# Side-chain substitutions in a minibinder against a PIN-family toxin

The starting design is a 64-residue minibinder that lays two helices and its N-terminal loop against a bacterial protein, the putative PIN-family toxin component of a toxin-antitoxin system.

Target sequence: MRVVLDTNVIISALNFPGNERMVLELALRGRFELVLSWFILGEVAGVLTRKFGWDEERTNQAIGILENAATVIEPPRLEEEVIEGGHPDNRVLECAVVAKADYLVTGDRRHLLPIGEHEGVSVLNAPRFLSALHERS

Starting binder sequence: SFFSQLTPEEVESFRQGEEELKAWFRAQMRYLREELGGNEELEENLRELFQSSAAFYRMILSAA

Backbone model:
């Protein structure tokens, strides 16, 4: 099972307890194959430093842990953008499509969650992803 | 199910995560009330987030 985590899912998991942290913990323990891109890792690093005040050493350690736990790819741009205006969330969707991920986990209610499903990728939030794991037997 | 196969170490980690969530929720609620003078909308949103996460911790731990 291949899963892509959106930038904000990772940010929430690293800074707060809750559903996103539960998902990231399962990923770091290898309970599913985590797939990321350098775009997602770059966004995580930027948000941690700019919005959460993480210093460089702490940020680099977290990125290193994520990089070691994940399959990191450099997906080509999709020929046709699903989200208008060249939105950065297209880069997250490209990662999931190119990786042939089963799931893209996101909290983005504006652009990603409304997609629902795209090219075999199920787009859902952390609570619904945890429910889906529970129902798999 | 998926969660019935967690190791004892993983189960303990999720149990500690539930305790962290409870402590975090108490601290955030105290902050909203004492430092920000209370805010009904923010308090309700925080309760909903806590209840959602607590329900999933219970689901995971009961399946383990």
């Amino acid at each position: 099972m291949r899963v892509v985590l959106d930038t904000n899912v990772i940010i929430s998991a690293l800074n707060f307890p809750g559903n996103e942290r539960m998902v990231l913990e399962l990923a770091l323990r290898g309970r599913f194959e985590l797939v990321l891109s350098w775009f997602i890792l770059g966004e995580v690093a930027g948000v941690l430093t700019r919005k959460f005040g993480w210093d460089e050493e702490r940020t680099n350690q977290a990125i290193g842990i994520l990089e070691n736990a994940a399959t990191v790819i450099e997906p080509p741009r999709l020929e046709e953008e699903v989200i208008e205006g060249g939105h950065p969330d297209n880069r997250v969707l490209e990662c999931a499509v190119v990786a042939k991920a089963d799931y893209l986990v996101t909290g983005d209610r504006r652009h990603l969650l409304p997609i629902g499903e795209h090219e075999g990728v199920s787009v859902l939030n952390a609570p619904r992803f945890l429910s889906a794991l529970h129902e798999r037997s | 199910s998926f969660f019935s196969q967690l190791t004892p170490e993983e189960v303990e980690s999720f149990r500690q995560g539930e305790e962290e969530l409870k402590a975090w929720f108490r601290a955030q609620m105290r902050y909203l009330r004492e430092e920000l003078g209370g805010n009904e909308e923010l308090e309700e949103n925080l309760r909903e987030l806590f209840q959602s996460s607590a329900a999933f911790y219970r689901m995971i731990l009961s399946a383990a």

All structures and effects here come from comparing computer predictions, not from measurement.

In the binder's loop, Phe2 rests against target Leu26, Arg31 and Leu133, and Phe3 against Leu133 and His134. Along the first helix, Glu10 and Glu20 form salt bridges with target Arg31 and Arg21, Phe14 covers target Met22, Glu25 and Leu26, and Leu21 and Trp24 meet target Pro17. The second helix brings Phe56, Tyr57 and Met59 to a surface that includes target Met22 and Leu130.

Each mutant is made from, and compared with, the best design so far, called the incumbent.

## Aspartate in place of Gln5

Aspartate in place of Gln5 leaves the modelled interaction about the same, and the incumbent stays. Both residues hydrogen-bond to target Arg31 through their backbone, which probably makes the side chain secondary.

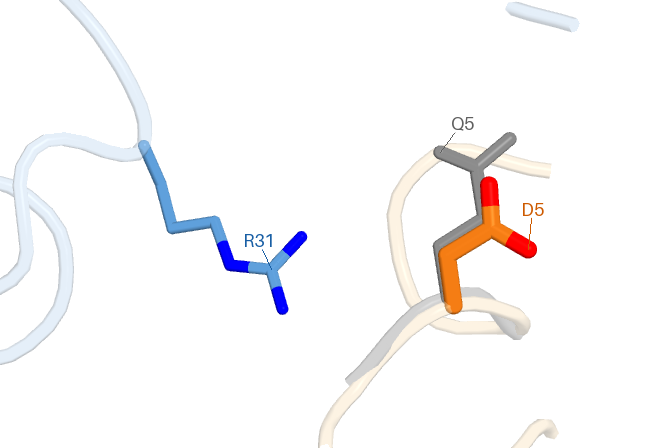
Aspartate (orange) in place of Gln5 (gray), with target Arg31 (blue). These views use one predicted model apiece and draw its polar contacts as dashes; the text follows the consensus of the predictions, so the two can differ.

## Arginine in place of Phe2, valine in place of Phe3

With arginine in place of Phe2 and valine in place of Phe3, the modelled interaction gets far weaker. The original rings cover target Leu26, Arg31, Leu133 and His134, whereas the mutant cannot be placed reliably. Lost nonpolar surface and a positive charge near Arg31 are plausible causes, but their effects cannot be separated.

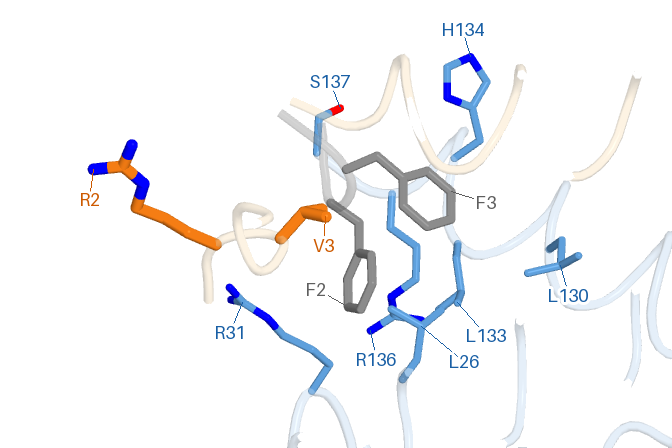
Arginine and valine in place of Phe2 and Phe3, overlaid on the incumbent's pose, with target Leu26, Arg31, Leu133 and His134.

## Leucine in place of Phe56

Leucine in place of Phe56 is computed to be roughly neutral and is not kept. Phenylalanine touches target Met22, Pro127, Leu130 and Ser131, while leucine retains only Pro127 and Leu130. The hydrogen bond from binder Ser52 to target Asn19 also disappears. The ring seems dispensable despite its broad reach.

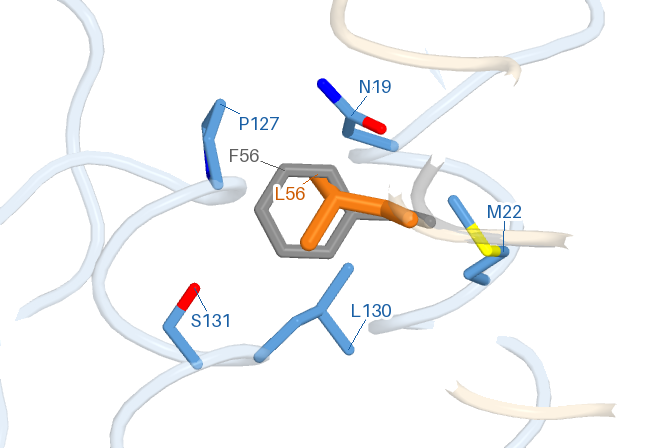
Leucine in place of Phe56, with target Asn19, Met22, Pro127, Leu130 and Ser131.

## Glutamine in place of Met59

Glutamine in place of Met59 is computed to be highly unfavorable. Methionine lies against target Leu130 and His134, and no dependable arrangement emerges for the mutant. The side chains are similar in length, suggesting that a polar amide suits this patch poorly.

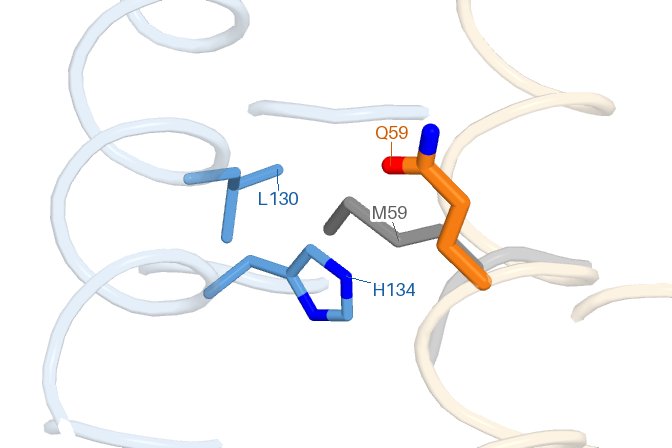
Glutamine in place of Met59, with target Leu130 and His134.

## Tyrosine in place of Phe25

The modelled interaction gets stronger with tyrosine in place of Phe25, and this mutant becomes the incumbent. Neither ring makes a consistent contact with the target, so the contacts do not explain the gain.

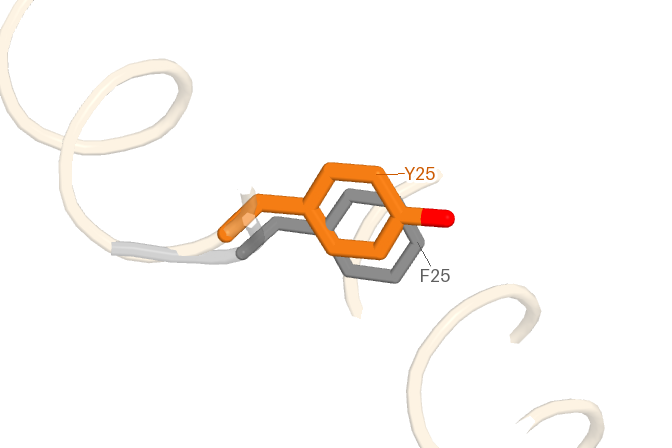
Tyrosine in place of Phe25, with no target residue near enough to draw.

## Glutamate in place of Ala23, leucine in place of Met59

Together, glutamate in place of Ala23 and leucine in place of Met59 weaken the modelled interaction. Position 23 has no regular target partner before or after. Leucine keeps target His134 but loses Leu130, and binder Phe2 and Phe3 lose contacts with target Arg136 and Leu26, respectively. Branched leucine may lack methionine's reach, although the glutamate could also contribute.

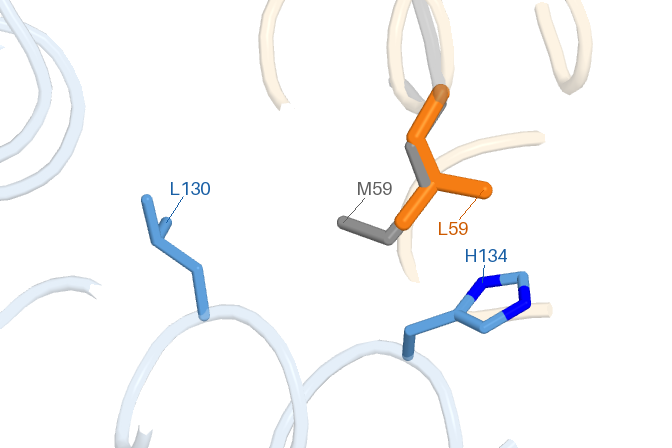
Leucine in place of Met59, with target Leu130 and His134.

## Glutamate in place of Leu6, histidine in place of Tyr57

Combining glutamate in place of Leu6 with histidine in place of Tyr57 is computed to be very unfavorable. In the incumbent, Leu6 grazes target Leu26 and Arg31, and Tyr57 leans on target Met22. The mutant's placement is uncertain. Both substitutions add polarity near nonpolar target side chains, and either could be responsible.

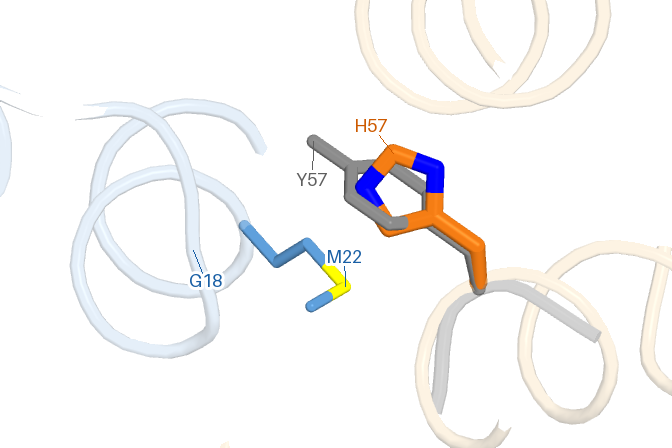
Histidine in place of Tyr57, overlaid on the incumbent's pose, with target Gly18 and Met22.

## Tryptophan in place of Thr7, leucine in place of Trp24

A much weaker modelled interaction follows from tryptophan in place of Thr7 and leucine in place of Trp24. Thr7 only brushes target Arg31, while Trp24 sits against target Pro17; the mutant has no well-defined binding position. Crowding at position 7 or loss of the ring against proline might account for this.

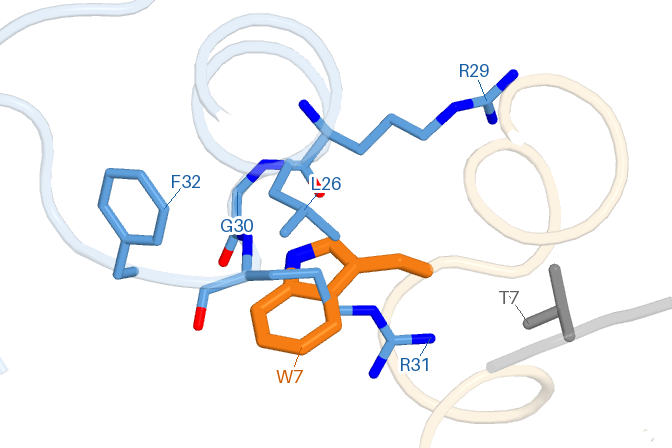
Tryptophan in place of Thr7, overlaid on the incumbent's pose, with target Leu26, Arg29, Gly30, Arg31 and Phe32.

## Tyrosine in place of Leu49

Tyrosine in place of Leu49 is computed to be favorable and is carried forward alongside Tyr25. Leucine makes no lasting target contact. Tyrosine reaches target Pro17 and Gly18 and hydrogen-bonds to the Pro17 backbone, although binder Ile60 loses its contact with target Met22. A ring tipped with a hydroxyl appears well suited to a loop offering both nonpolar surface and accessible backbone.

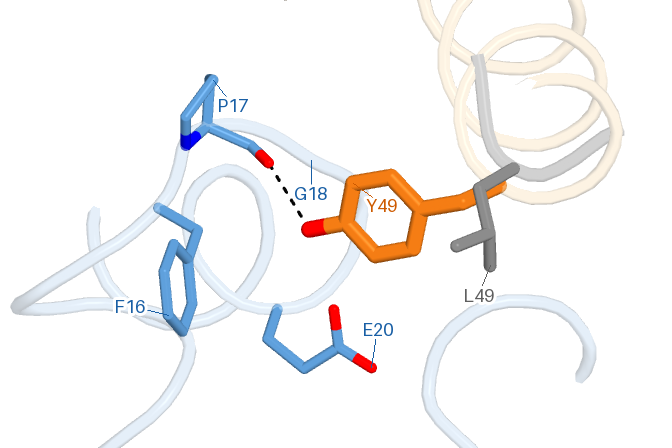
Tyrosine in place of Leu49, with target Phe16, Pro17, Gly18 and Glu20.

## Tyrosine in place of Ser1

Tyrosine in place of Ser1 makes the modelled interaction far weaker. Either residue merely skims target His134 and Arg136, so local contacts explain little. Elsewhere, binder Tyr49 loses target Pro17, Phe56 loses Asn19 and Met59 loses Leu130, while Ile60 regains Met22. The bulkier terminus may shift how the binder sits.

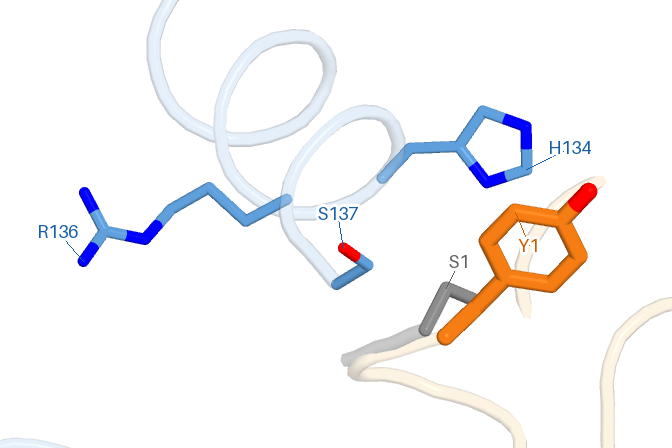
Tyrosine in place of Ser1, with target His134, Arg136 and Ser137.

## Valine in place of Ile60

Valine in place of Ile60 is computed to be unfavorable. Isoleucine lightly touches target Met22 and Leu130, and valine settles against Met22. Binder Glu20 and Tyr57 gain contacts with target Pro17 and Gly18, respectively, but Tyr49 loses its packing there, perhaps outweighing the gains.

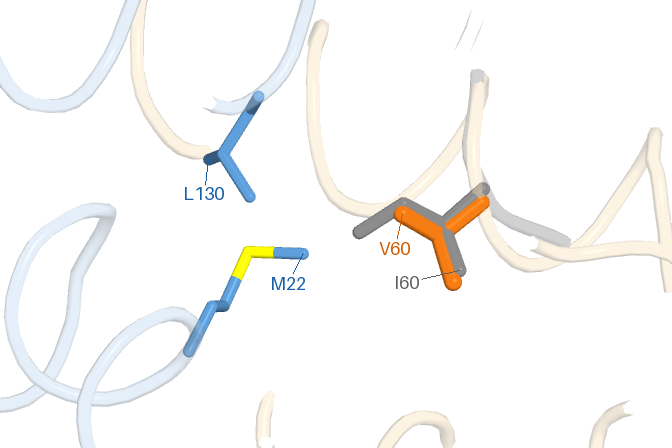
Valine in place of Ile60, with target Met22 and Leu130.

## Tryptophan in place of Ser1

The modelled interaction weakens sharply with tryptophan in place of Ser1. Serine lies at the fringe of target His134 and Arg136, and the mutant yields no trustworthy pose. Taken with the tyrosine result, this suggests that large aromatic residues fit poorly here.

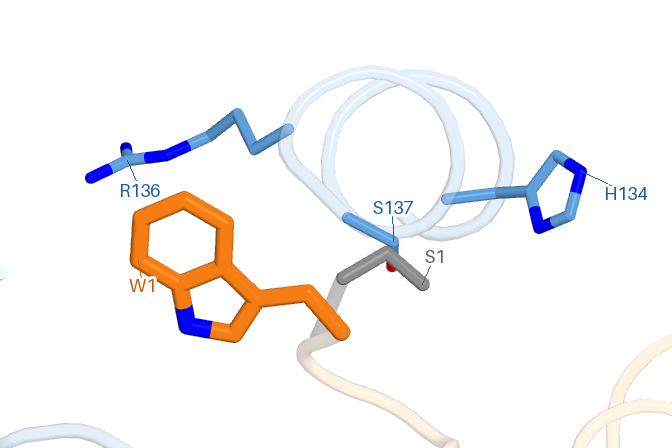
Tryptophan in place of Ser1, with target His134, Arg136 and Ser137.

## Proline in place of Glu10

Proline in place of Glu10 is computed to be strongly unfavorable. Glutamate lies along target Arg29 and forms a salt bridge with Arg31, while the mutant's position is unresolved. Proline removes the charge and lacks the backbone hydrogen used in helical hydrogen bonds, so both charge pairing and helix shape may suffer.

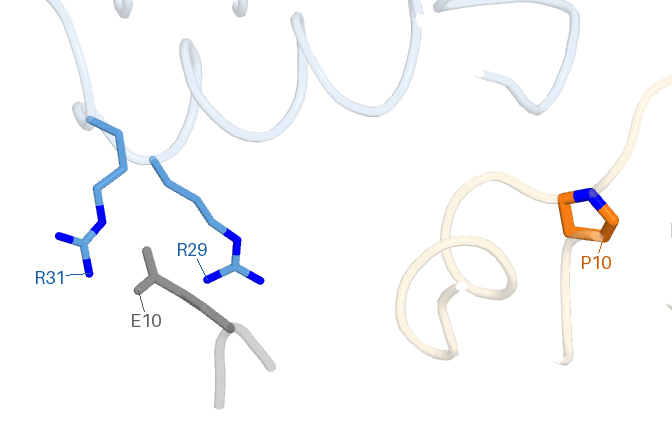
Proline in place of Glu10, overlaid on the incumbent's pose, with target Arg29 and Arg31.

## Isoleucine in place of Phe14

With isoleucine in place of Phe14, the modelled interaction gets much weaker. Phenylalanine spans target Met22 and Leu26, but isoleucine holds no consistent contact. Binder Ser13 also loses its hydrogen bond to target Glu25, and Tyr49 its packing against the target loop. Hydrophobicity alone seems insufficient without the ring's reach and flat face.

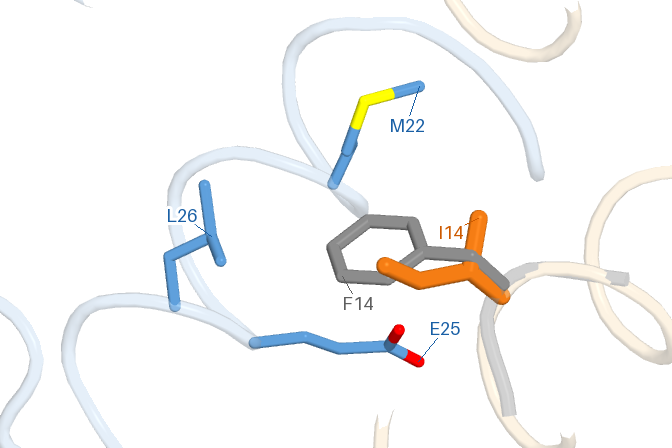
Isoleucine in place of Phe14, with target Met22, Glu25 and Leu26.

## Serine in place of Phe56, asparagine in place of Ser62

Serine in place of Phe56 and asparagine in place of Ser62 make the modelled interaction far stronger, and both join the incumbent. Ser56 gives up target Pro127, Leu130 and Ser131, keeps Met22, and hydrogen-bonds to Asn19, which the ring only leaned against. New hydrogen bonds also link binder Ser53 to target Asn19 and Tyr49 to target Glu20, while Met59 reaches target Ser131.

A small polar residue may let the second helix settle into these bonds, something leucine would not offer. Position 62 has no persistent target contact in either form, but neither substitution is tested alone, so the gain belongs to the pair.

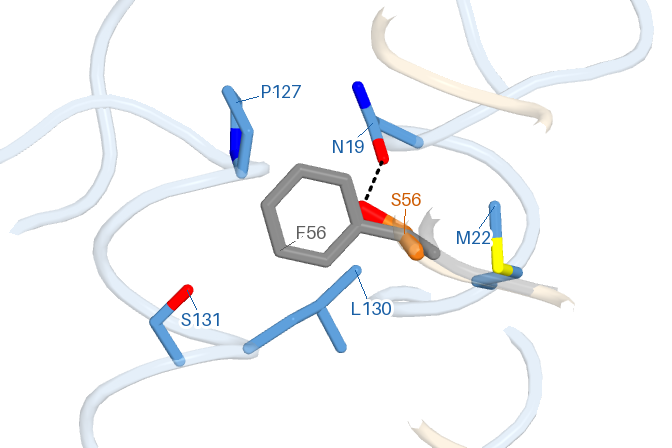
Serine in place of Phe56, with target Asn19, Met22, Pro127, Leu130 and Ser131.

## Serine in place of Ala63

The modelled interaction is essentially unchanged by serine in place of Ala63, so alanine stays. A glancing contact with target His134 becomes a hydrogen bond, which may only repay the cost of displacing water.

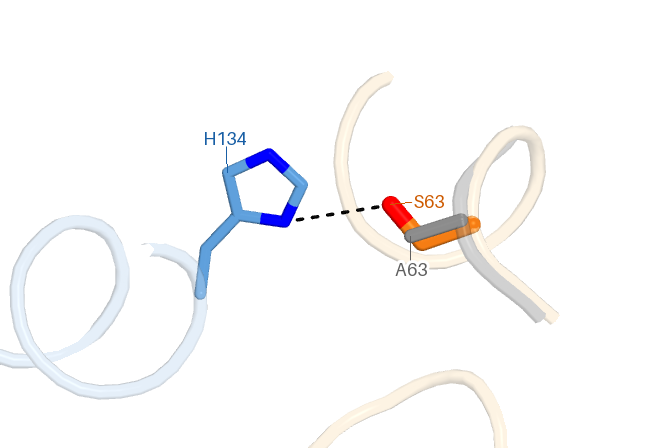
Serine in place of Ala63, with target His134.

## Tyrosine in place of Gln5

Tyrosine in place of Gln5 is computed to make little difference and is not adopted. The backbone hydrogen bond to target Arg31 persists, as it does with aspartate. Binder Ser1 gains packing and hydrogen bonds with target His134, without evident benefit.

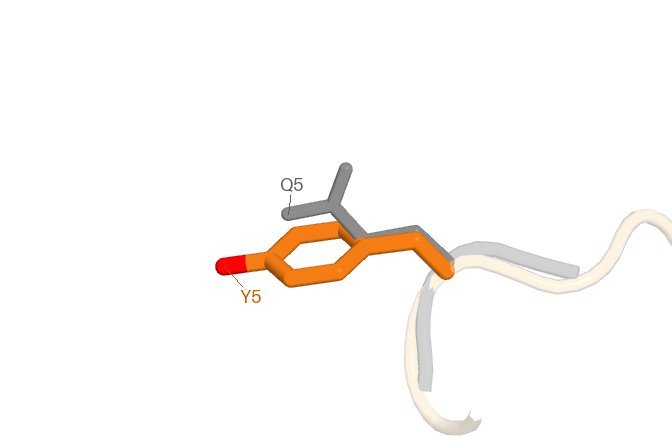
Tyrosine in place of Gln5, with no target residue near enough to draw.

## The resulting design

The best design overall carries tyrosine in place of both Phe25 and Leu49, serine in place of Phe56, and asparagine in place of Ser62. Its modelled interaction is far stronger than the starting design's, and its interface is predicted with confidence.

Final binder sequence: SFFSQLTPEEVESFRQGEEELKAWYRAQMRYLREELGGNEELEENLREYFQSSAASYRMILNAA

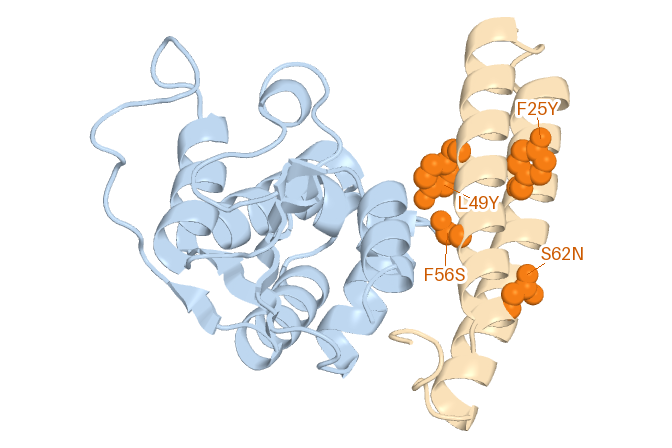
The final complex, with the target pale blue, the binder pale orange and the substituted side chains as orange spheres.

## What this target wants from a binder

The predictions favor nonpolar cover over target Met22, Leu26, Leu130 and Leu133. The clearest cases are an aromatic ring at binder position 14 and methionine at 59. Paired substitutions also support, less directly, keeping Phe2, Phe3 and Tyr57 on this surface and Trp24 against target Pro17.

Around this core, they favor polar partners: glutamate at binder position 10 for target Arg31, tyrosine at 49 for the target's Pro17 backbone and Glu20, and serine at 56, tested only together with Asn62, for target Asn19. Tyrosine is preferred at binder position 25 for reasons the contacts leave open, and position 5 tolerates quite different side chains.

The predictions argue against large aromatics at binder position 1, proline at 10, isoleucine at 14, a polar amide at 59, and shortening Ile60 to valine.